# Minibinder variants against Clostridium RecT

The target is the recombinase RecT from Clostridium.

Target sequence: MGNLINGKPVEVKNILANINMQKRFQEILGKKAAGFMANLVNISNGKLKGIEPYSIVSSAMIAATLDLPIDPNLGFAWIVPYGKKAQFQMGYRGFVQLALRTGQYKHINVIEIYKGQLKTYNPLTEELELDFDSKESNEVVGYAAYFSLINGFEKTVYWSKEKVTAHGKKFSKTYNNGPWQTDFDAMAKKTILKNTLSKWGILSIDMQTALQADQATVKKGVLDGESVEVNLDYIDNPDSIDAEFEEVDSGKATTKLDDKFKKANGDSAQDKKKDDTPSEDKQENLFKGTPFEMGDDK

Starting binder sequence: SEKKERIRQEVLDLMRNNGLTQEMLAFFASIDRGLEATFSGSTQVNAFLKFFRFSADKTDKEKEVLFEIILLMIEYYSA

Predicted starting complex, target first:
Amino acid sequence: MGNLINGKPVEVKNILANINMQKRFQEILGKKAAGFMANLVNISNGKLKGIEPYSIVSSAMIAATLDLPIDPNLGFAWIVPYGKKAQFQMGYRGFVQLALRTGQYKHINVIEIYKGQLKTYNPLTEELELDFDSKESNEVVGYAAYFSLINGFEKTVYWSKEKVTAHGKKFSKTYNNGPWQTDFDAMAKKTILKNTLSKWGILSIDMQTALQADQATVKKGVLDGESVEVNLDYIDNPDSIDAEFEEVDSGKATTKLDDKFKKANGDSAQDKKKDDTPSEDKQENLFKGTPFEMGDDK
Amino acid sequence: SEKKERIRQEVLDLMRNNGLTQEMLAFFASIDRGLEATFSGSTQVNAFLKFFRFSADKTDKEKEVLFEIILLMIEYYSA
């Protein structure tokens, strides 16, 4: 690190020493904050060594704001390297946790289906007949996701191992070098559960935000909790693990999102161009009518 | 409240004292509009995602200032 913060190198430990950062983690996590920050420093010196420090802290803030632990043994959320930057990723248990927080789900489960257990599957009606007692071997032939809602709606989704494999190869840039090779069943279960909840489940704003923040699956426009086709290039990352982005990923026009929000809230557009001097007055006009309007007359 | 006014002044002082570009001020106006409209976990996550995109080509000093102001703005709306 060539640059300094308060006379110290730019690294996660020194970023976390900032009093406003400590306040934010304390307000979000309460008594968990010290342990969370200590773990983050350890991760930054271990698995994420050499990764850009603000990307690590920003990813951690996302996990903290969603109240998802980043302990790799728990499977709720991950901070993973991608190029020289870290990014936030949801785990299977993270999606389950956020779904359960809605209070709308009675049951959520995802399981492997072993050879002999699948009796029939109708791809049109999605009717599935299983016999769990007829397991012939530990060969996985597919995966089933299930949920039920308090209102009585329920849904079962079955993906064959071939379908899950094709999906992983299509959307994961690390398919051959990453978690699909070291823990295929976990990645398959995450994939089918994400698809099932996204298509059929009740999605709270937090769940929609978590799907947006899970870099491998975010599409343009999810920032407002609505699913629309948008650019998926944020943080200079190519989509890698589990993305359903299509042809609209551009990556270079990120300021266009600000233009959409600018119209909605109305900046100081009434300050006409009576003079052309770029000045402090123009800076103040961006915040006119907001709490952060710079001091003019009372 | 007194806490909100102190935070507001800290934000204004940082904006004033760091000579922020017009682009950076527009970025903060965008963050403010989101947090003001609805203060929630989702608008906070959106603020950090916007920081990821906007700060990608910034110096470490610029990132430090951007990040500190974002934290203070979040604290303002949470107070």

All structures and effects on binding are computed estimates, and none has been tested by experiment.

## 1. Leu49Gln/Lys63Gln/Phe67Leu

Leu49Gln/Lys63Gln/Phe67Leu is computed to be strongly unfavorable against the starting binder, which remains the current lead. Originally, binder Leu49 in helix 3 rests against target Ile62 and Ala213. In helix 4, binder Lys63 forms a salt bridge with target Glu52, and binder Phe67 lies against target Met21, Tyr54 and Val57.

The variant cannot be placed reliably on the target, so its contacts are unknown. A polar residue at 49 or a smaller one at 67 could weaken hydrophobic packing, but this design does not separate the mutations.

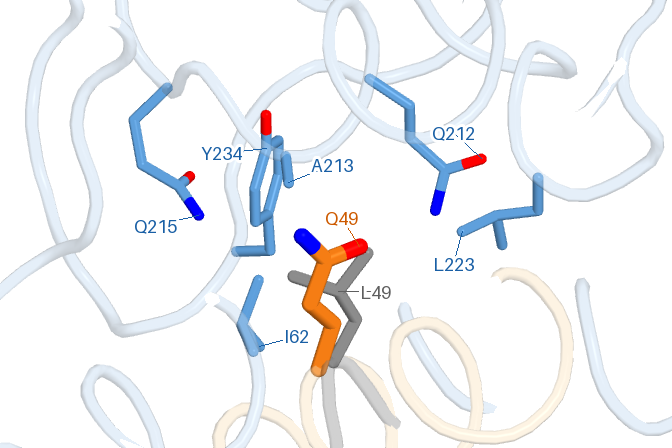
Leu49Gln, overlaid on the earlier pose near target Ile62 and Ala213, with the old side chain gray, the new one orange and target residues blue. The close-ups each come from a single predicted structure, whose polar contacts are dashed; a bond that most other predictions lack is treated as absent in the text.

## 2. Phe52Asp

Phe52Asp is computed to be strongly favorable and becomes the current lead. The binder's phenylalanine, in helix 3, lies against target Ser55. As the pose shifts, its replacement hydrogen-bonds to target Ser58 and, through its backbone, to target Lys85. This serine-rich patch probably suits a polar side chain better than an aromatic ring, which covers hydroxyl groups without offering them a good partner.

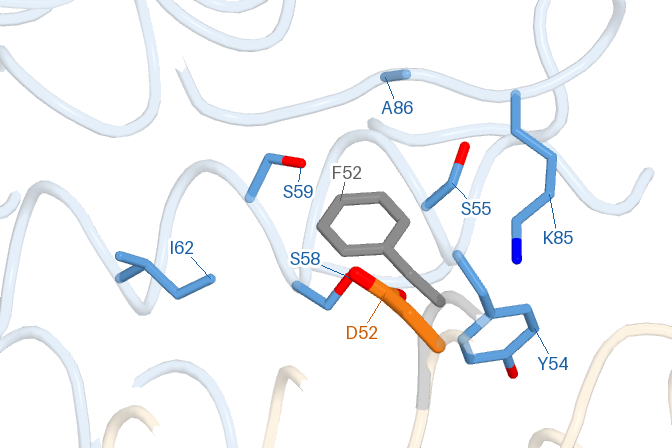
Phe52Asp with target Ser55, Ser58, Ser59 and Lys85.

## 3. Asn46Arg

Asn46Arg is computed to be neutral and is not kept. In helix 3, binder Asn46 only grazes target Gln212, whereas the longer arginine hydrogen-bonds to it. The bond may do little more than repay the cost of restraining and desolvating a flexible side chain.

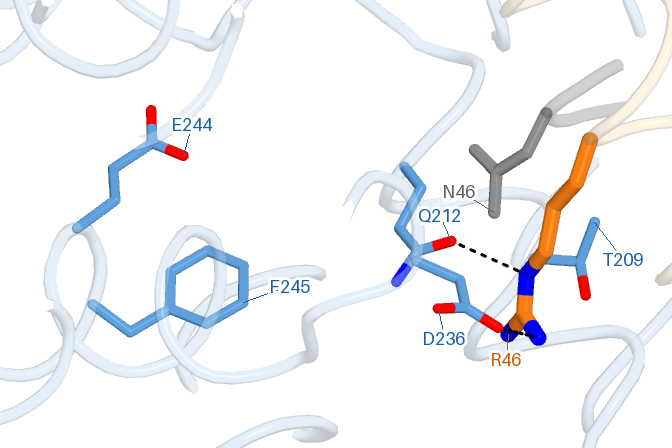
Asn46Arg beside target Thr209 and Gln212.

## 4. Gln22Asp/Asp32Asn/Lys63Gln

The computed effect of Gln22Asp/Asp32Asn/Lys63Gln is negligible, so the current lead stands. In helix 2, binder positions 22 and 32 stay against target Lys282 and Phe292, respectively. Binder Gln63 still touches target Tyr54 but gives up the salt bridge to target Glu52. That bridge seems dispensable, although binder Asp60 also moves clear of the same glutamate, and reduced repulsion could mask a cost.

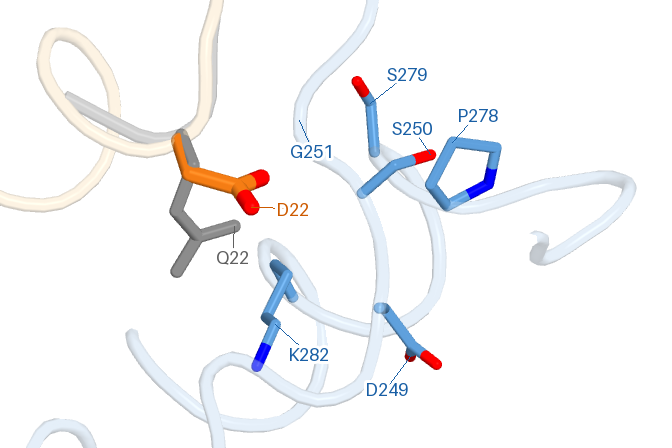
Gln22Asp near target Pro278 and Lys282, with the earlier binder overlaid on the new pose.

## 5. Ile74Glu

Ile74Glu is computed to be unfavorable and is dropped. Binder Ile74, in helix 4, leans on target Arg24, and glutamate keeps that contact while adding a salt bridge. However, the pose shifts and binder Phe48 loses touch with target Ile62. The ion pair probably fails to compensate for lost packing and for stripping water from a carboxylate.

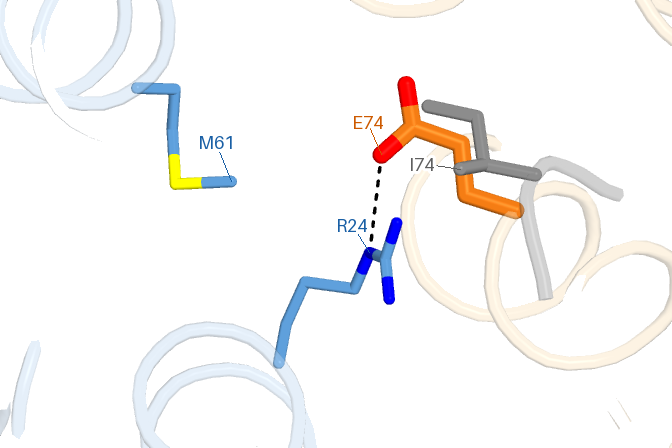
Ile74Glu with target Arg24 and Met61.

## 6. Gly41Lys

Gly41Lys, computed to be favorable, joins Phe52Asp in the current lead. Binder Gly41, in helix 3, scarcely reaches target Thr65. Lysine lies against that threonine and forms a salt bridge with target Asp206. These contacts may help in this sequence, but the pose also moves, so the gain need not come from the side chain's own interactions.

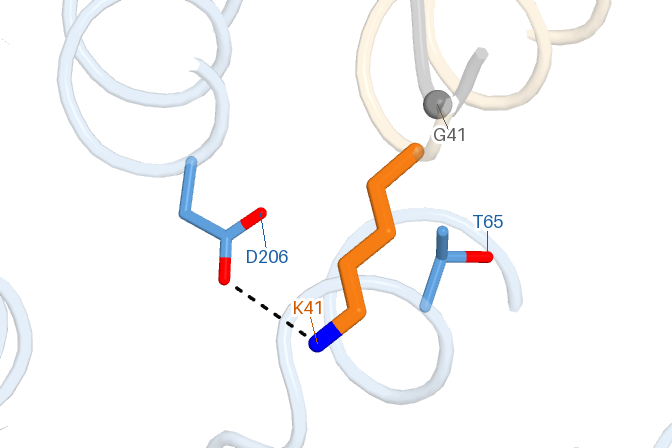
Gly41Lys with target Thr65 and Asp206.

## 7. Phe28Leu/Arg53Glu/Glu75Leu

Together, Phe28Leu/Arg53Glu/Glu75Leu are computed to be favorable, and all three enter the current lead. Binder Glu75, in helix 4, sits near the like-charged target Glu27. Leucine removes that charge and settles against target Arg24, Glu27 and Ile28. Binder Leu28 retains only a trace of the phenylalanine's contact with target Phe287. Binder Glu53 brushes target Lys85, where arginine has no consistent partner.

In the shifted pose, binder Arg6 and Glu10 gain salt bridges to target Glu27 and Arg24, respectively. Relief of repulsion at binder position 75 is a plausible contributor, but no mutation is isolated.

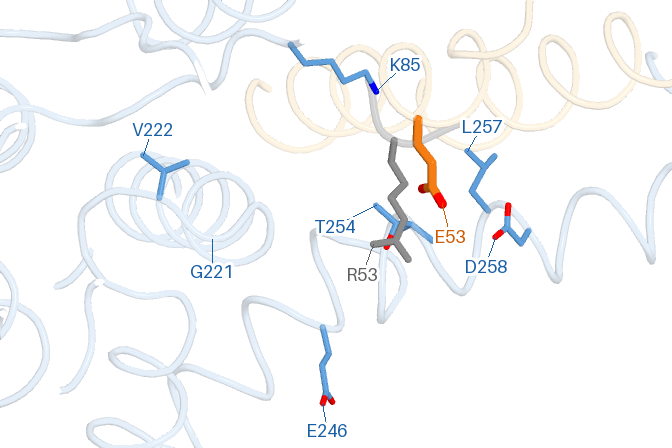
Arg53Glu near target Lys85, Gly221 and Val222.

## 8. Gln22Glu/Ala26Lys/Asp32Ser

Gln22Glu/Ala26Lys/Asp32Ser is computed to be neutral, leaving the current lead in place. All three lie in binder helix 2. Position 22 lets go of target Lys273, and position 26 exchanges target Phe261 for Leu286. Binder Ser32 stays against target Phe292 without aspartate's hydrogen bond to target Thr290. New packing of binder Leu25 and Leu28 against target Phe287 may offset the losses.

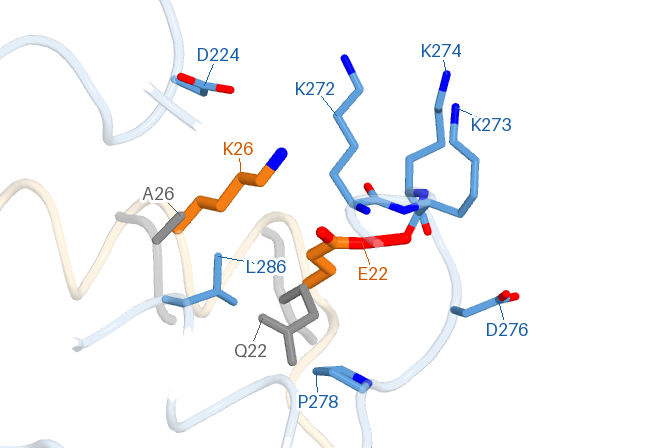
Gln22Glu and Ala26Lys with target Lys273, Pro278 and Leu286.

## 9. Leu12His/Glu23Asn/Leu75Ala

No clear change is computed for Leu12His/Glu23Asn/Leu75Ala, and it is set aside. In helix 1, binder His12 preserves leucine's contact with target Phe292 and adds hydrogen bonds to the target backbone at Phe292 and Glu293. Binder position 23 leaves target Phe261, while binder Ala75 only skims target Glu27 and Ile28. Either gains and losses cancel, or lacking a negative charge at 75 matters more than having leucine's bulk.

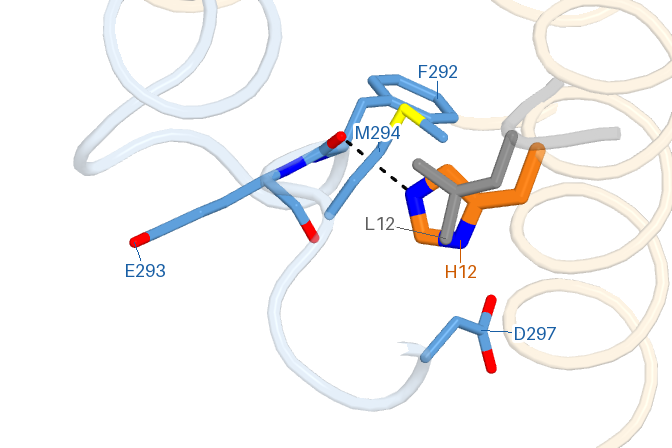
Leu12His beside target Phe292, Glu293 and Met294.

## 10. Asp52Glu

Asp52Glu is computed to be neutral, so aspartate stays. In the current lead, binder Asp52 has salt bridges to target Lys85 and Lys220. The longer glutamate trades these for hydrogen bonds to target Ser58 and Ser59, keeping the backbone bond to target Lys85. The site appears to accept either arrangement of polar partners.

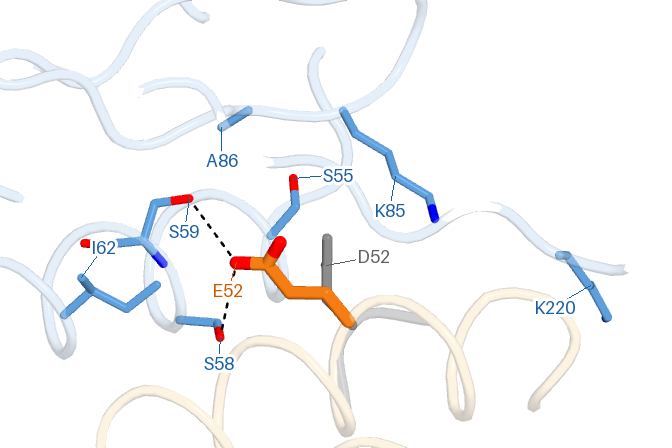
Asp52Glu among target Ser58, Ser59, Lys85 and Lys220.

## 11. Asp32Asn

On its own, Asp32Asn makes no appreciable computed difference and is not retained. The binder's amide remains against target Phe292 but lacks aspartate's hydrogen bond to target Thr290. Neither that bond nor the negative charge seems to contribute much.

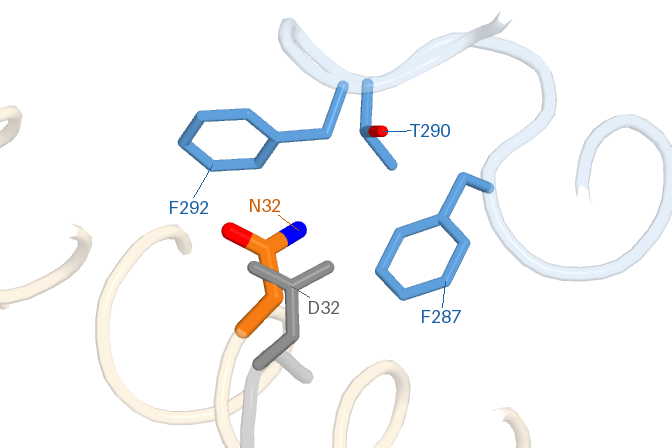
Asp32Asn with target Phe287, Thr290 and Phe292.

## 12. Leu49Ile/Asp52Gln/Lys63Gln

Leu49Ile/Asp52Gln/Lys63Gln is computed to be neutral, and the current lead holds. Binder position 49 stays hydrophobic, moving from target Ile62 and Ala216 to Gln212 and Ala213. Binder Gln52 replaces aspartate's salt bridges with hydrogen bonds to target Ser58, Ser59 and the Ser55 backbone, suggesting that polarity matters more here than charge.

Binder Gln63 again loses the bridge to target Glu52 with no net penalty. This points toward Leu49Gln, Phe67Leu or both as the source of the large loss in design 1.

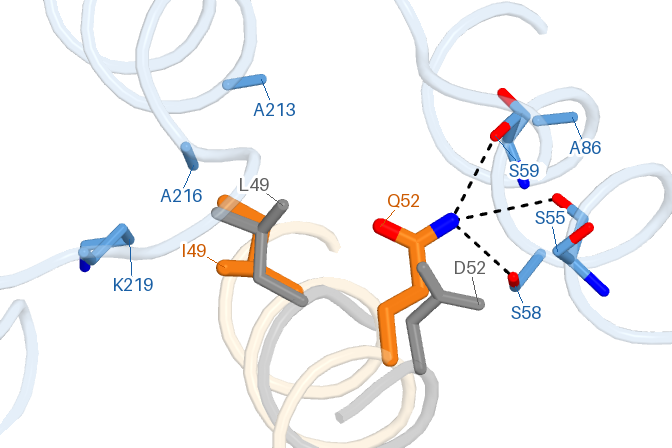
Asp52Gln and Leu49Ile with target Ser55, Ser58, Ser59, Ala213 and Ala216.

## 13. Met15Val/Met24Gln/Ser42Asp

For Met15Val/Met24Gln/Ser42Asp the computed result is neutral, and nothing is carried forward. Shortening binder Met15 loosens its contacts with target Phe287 and Met294, and binder Asp42 meets target Thr209 more faintly than serine does. Binder position 24 has no lasting target contact in either form. The weakened contacts are probably peripheral.

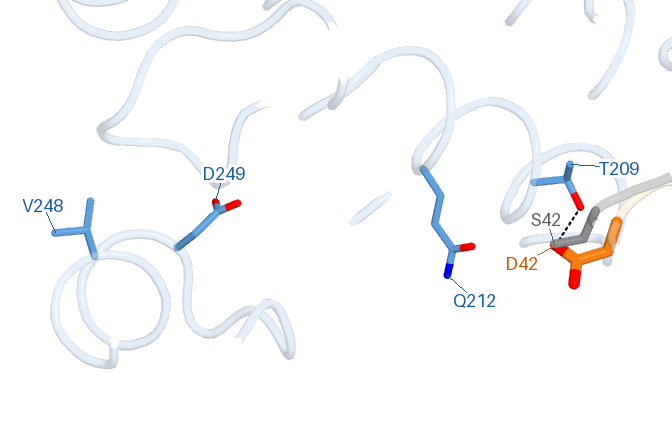
Ser42Asp near target Thr209 and Gln212.

## 14. Glu23Pro/Phe51Trp/Leu71Phe

Glu23Pro/Phe51Trp/Leu71Phe is computed to be unfavorable and is discarded. Binder Pro23 loses glutamate's contact with target Phe261. Binder Trp51 meets target Tyr54 and Ser58, just as phenylalanine does. Binder Phe71 keeps leucine's partners, target Arg24, Phe25 and Ile28, and also reaches target Met61. The contacts alone do not explain the loss. Proline might disturb helix 2, or the larger rings might crowd the interface.

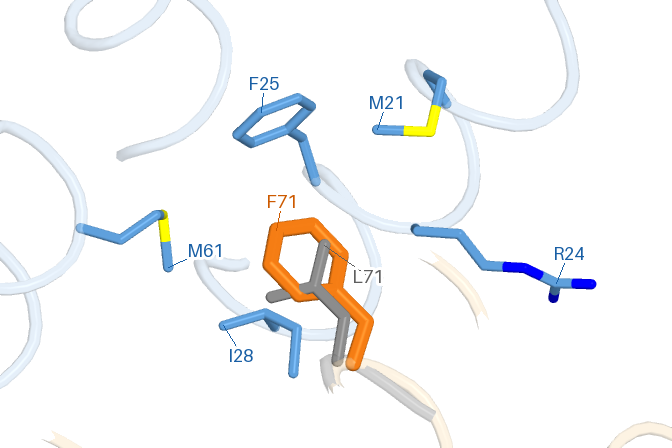
Leu71Phe among target Arg24, Phe25, Ile28 and Met61.

## 15. Tyr76Trp

Tyr76Trp is computed to have little effect, so tyrosine remains. Both rings, in binder helix 4, lie against target Pro291 and Phe292. The larger indole finds no additional partner, suggesting that tyrosine already covers the useful surface of this loop.

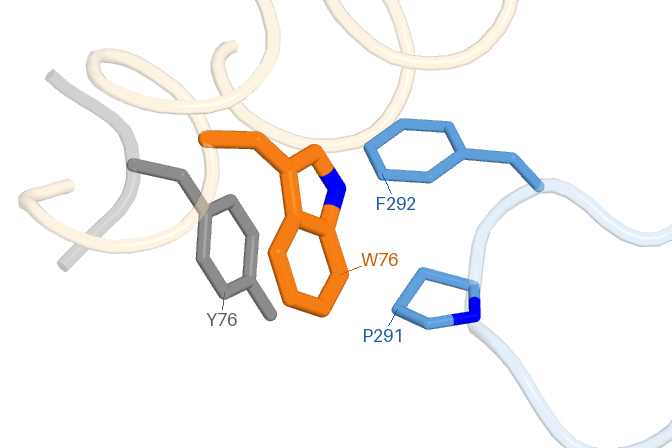
Tyr76Trp beside target Pro291 and Phe292.

## 16. Gln22Asp/Asp32Asn/Glu53Asp

Gln22Asp/Asp32Asn/Glu53Asp is computed to be neutral and does not replace the current lead. Binder position 22 loses its contact with target Lys273, and binder position 32 its hydrogen bond to target Thr290. Binder position 53 swaps a glancing contact with target Lys85 for packing against target Val218. These sites seem tolerant of modest polar substitutions.

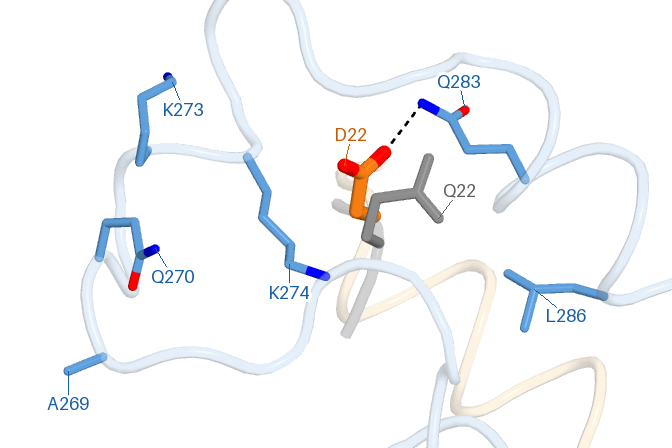
Gln22Asp near target Gln270, Lys273 and Gln283.

## 17. Lys41Gly

The reversal Lys41Gly is computed to be neutral, and lysine is kept. Glycine gives up the salt bridge to target Asp206 and most of the contact with target Thr65, but also removes a positive charge near target Arg101. Attraction and repulsion may roughly balance in this pose. The benefit seen in design 6 therefore appears to depend on the surrounding sequence.

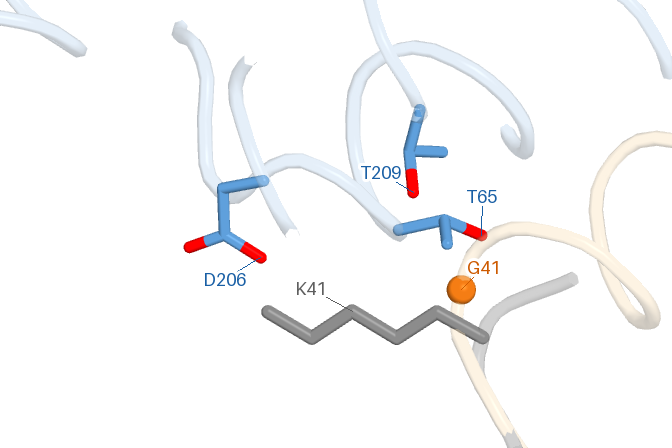
Lys41Gly with target Thr65, Asp206 and Thr209.

## The highest-ranked design

Design 7 ranks best overall. It carries Phe28Leu/Gly41Lys/Phe52Asp/Arg53Glu/Glu75Leu, is computed to be strongly favorable relative to the start, and has a confidently predicted interface.

Final binder sequence: SEKKERIRQEVLDLMRNNGLTQEMLAFLASIDRGLEATFSKSTQVNAFLKFDEFSADKTDKEKEVLFEIILLMILYYSA

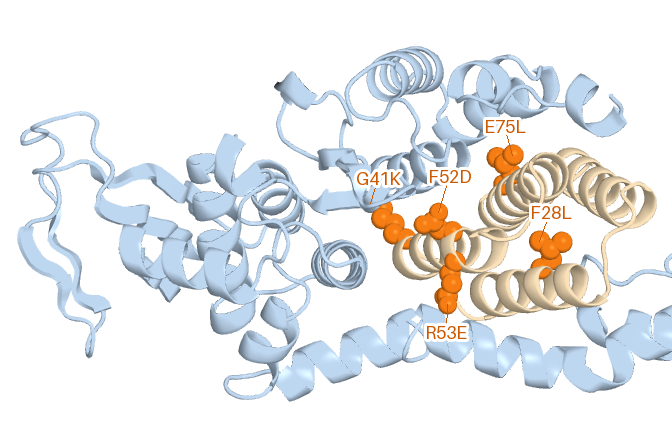
The whole final complex, with the target pale blue, the binder pale orange and side chains that differ from the start as orange spheres.

## What the predictions favor against RecT

The clearest predicted preference is for a hydrogen-bonding side chain at binder position 52, facing target Ser55, Ser58, Ser59 and Lys85. Aspartate ranks far above phenylalanine. Glutamate does about as well as aspartate, as does glutamine within a combined design.

Around this polar site, the favored models rest on hydrophobic residues in helices 3 and 4. Binder Val45, Phe48 and Leu49 surround target Ile62, binder Phe51 and Phe67 meet target Tyr54, and binder Leu71 covers target Phe25 and Ile28. Binder Val11, Leu12, Met73, Tyr76 and Tyr77 gather around target Phe292. Most of these roles are inferred from contacts rather than from isolated mutations.

The predictions also lean toward an uncharged residue at binder position 75, near target Glu27, though only combined mutations support this. Lysine at binder position 41 helps in one sequence and is dispensable in another. Binder positions 22, 32, 46 and 63 accept the polar alternatives tried.

The models disfavor glutamate in place of binder Ile74, despite its added salt bridge. Combined designs also argue for caution with a polar residue at binder position 49 alongside a smaller one at 67, and with proline at 23 alongside larger rings at 51 and 71. Overall, predicted binding is best served by preserving the hydrophobic face and giving the target's serine patch a polar partner.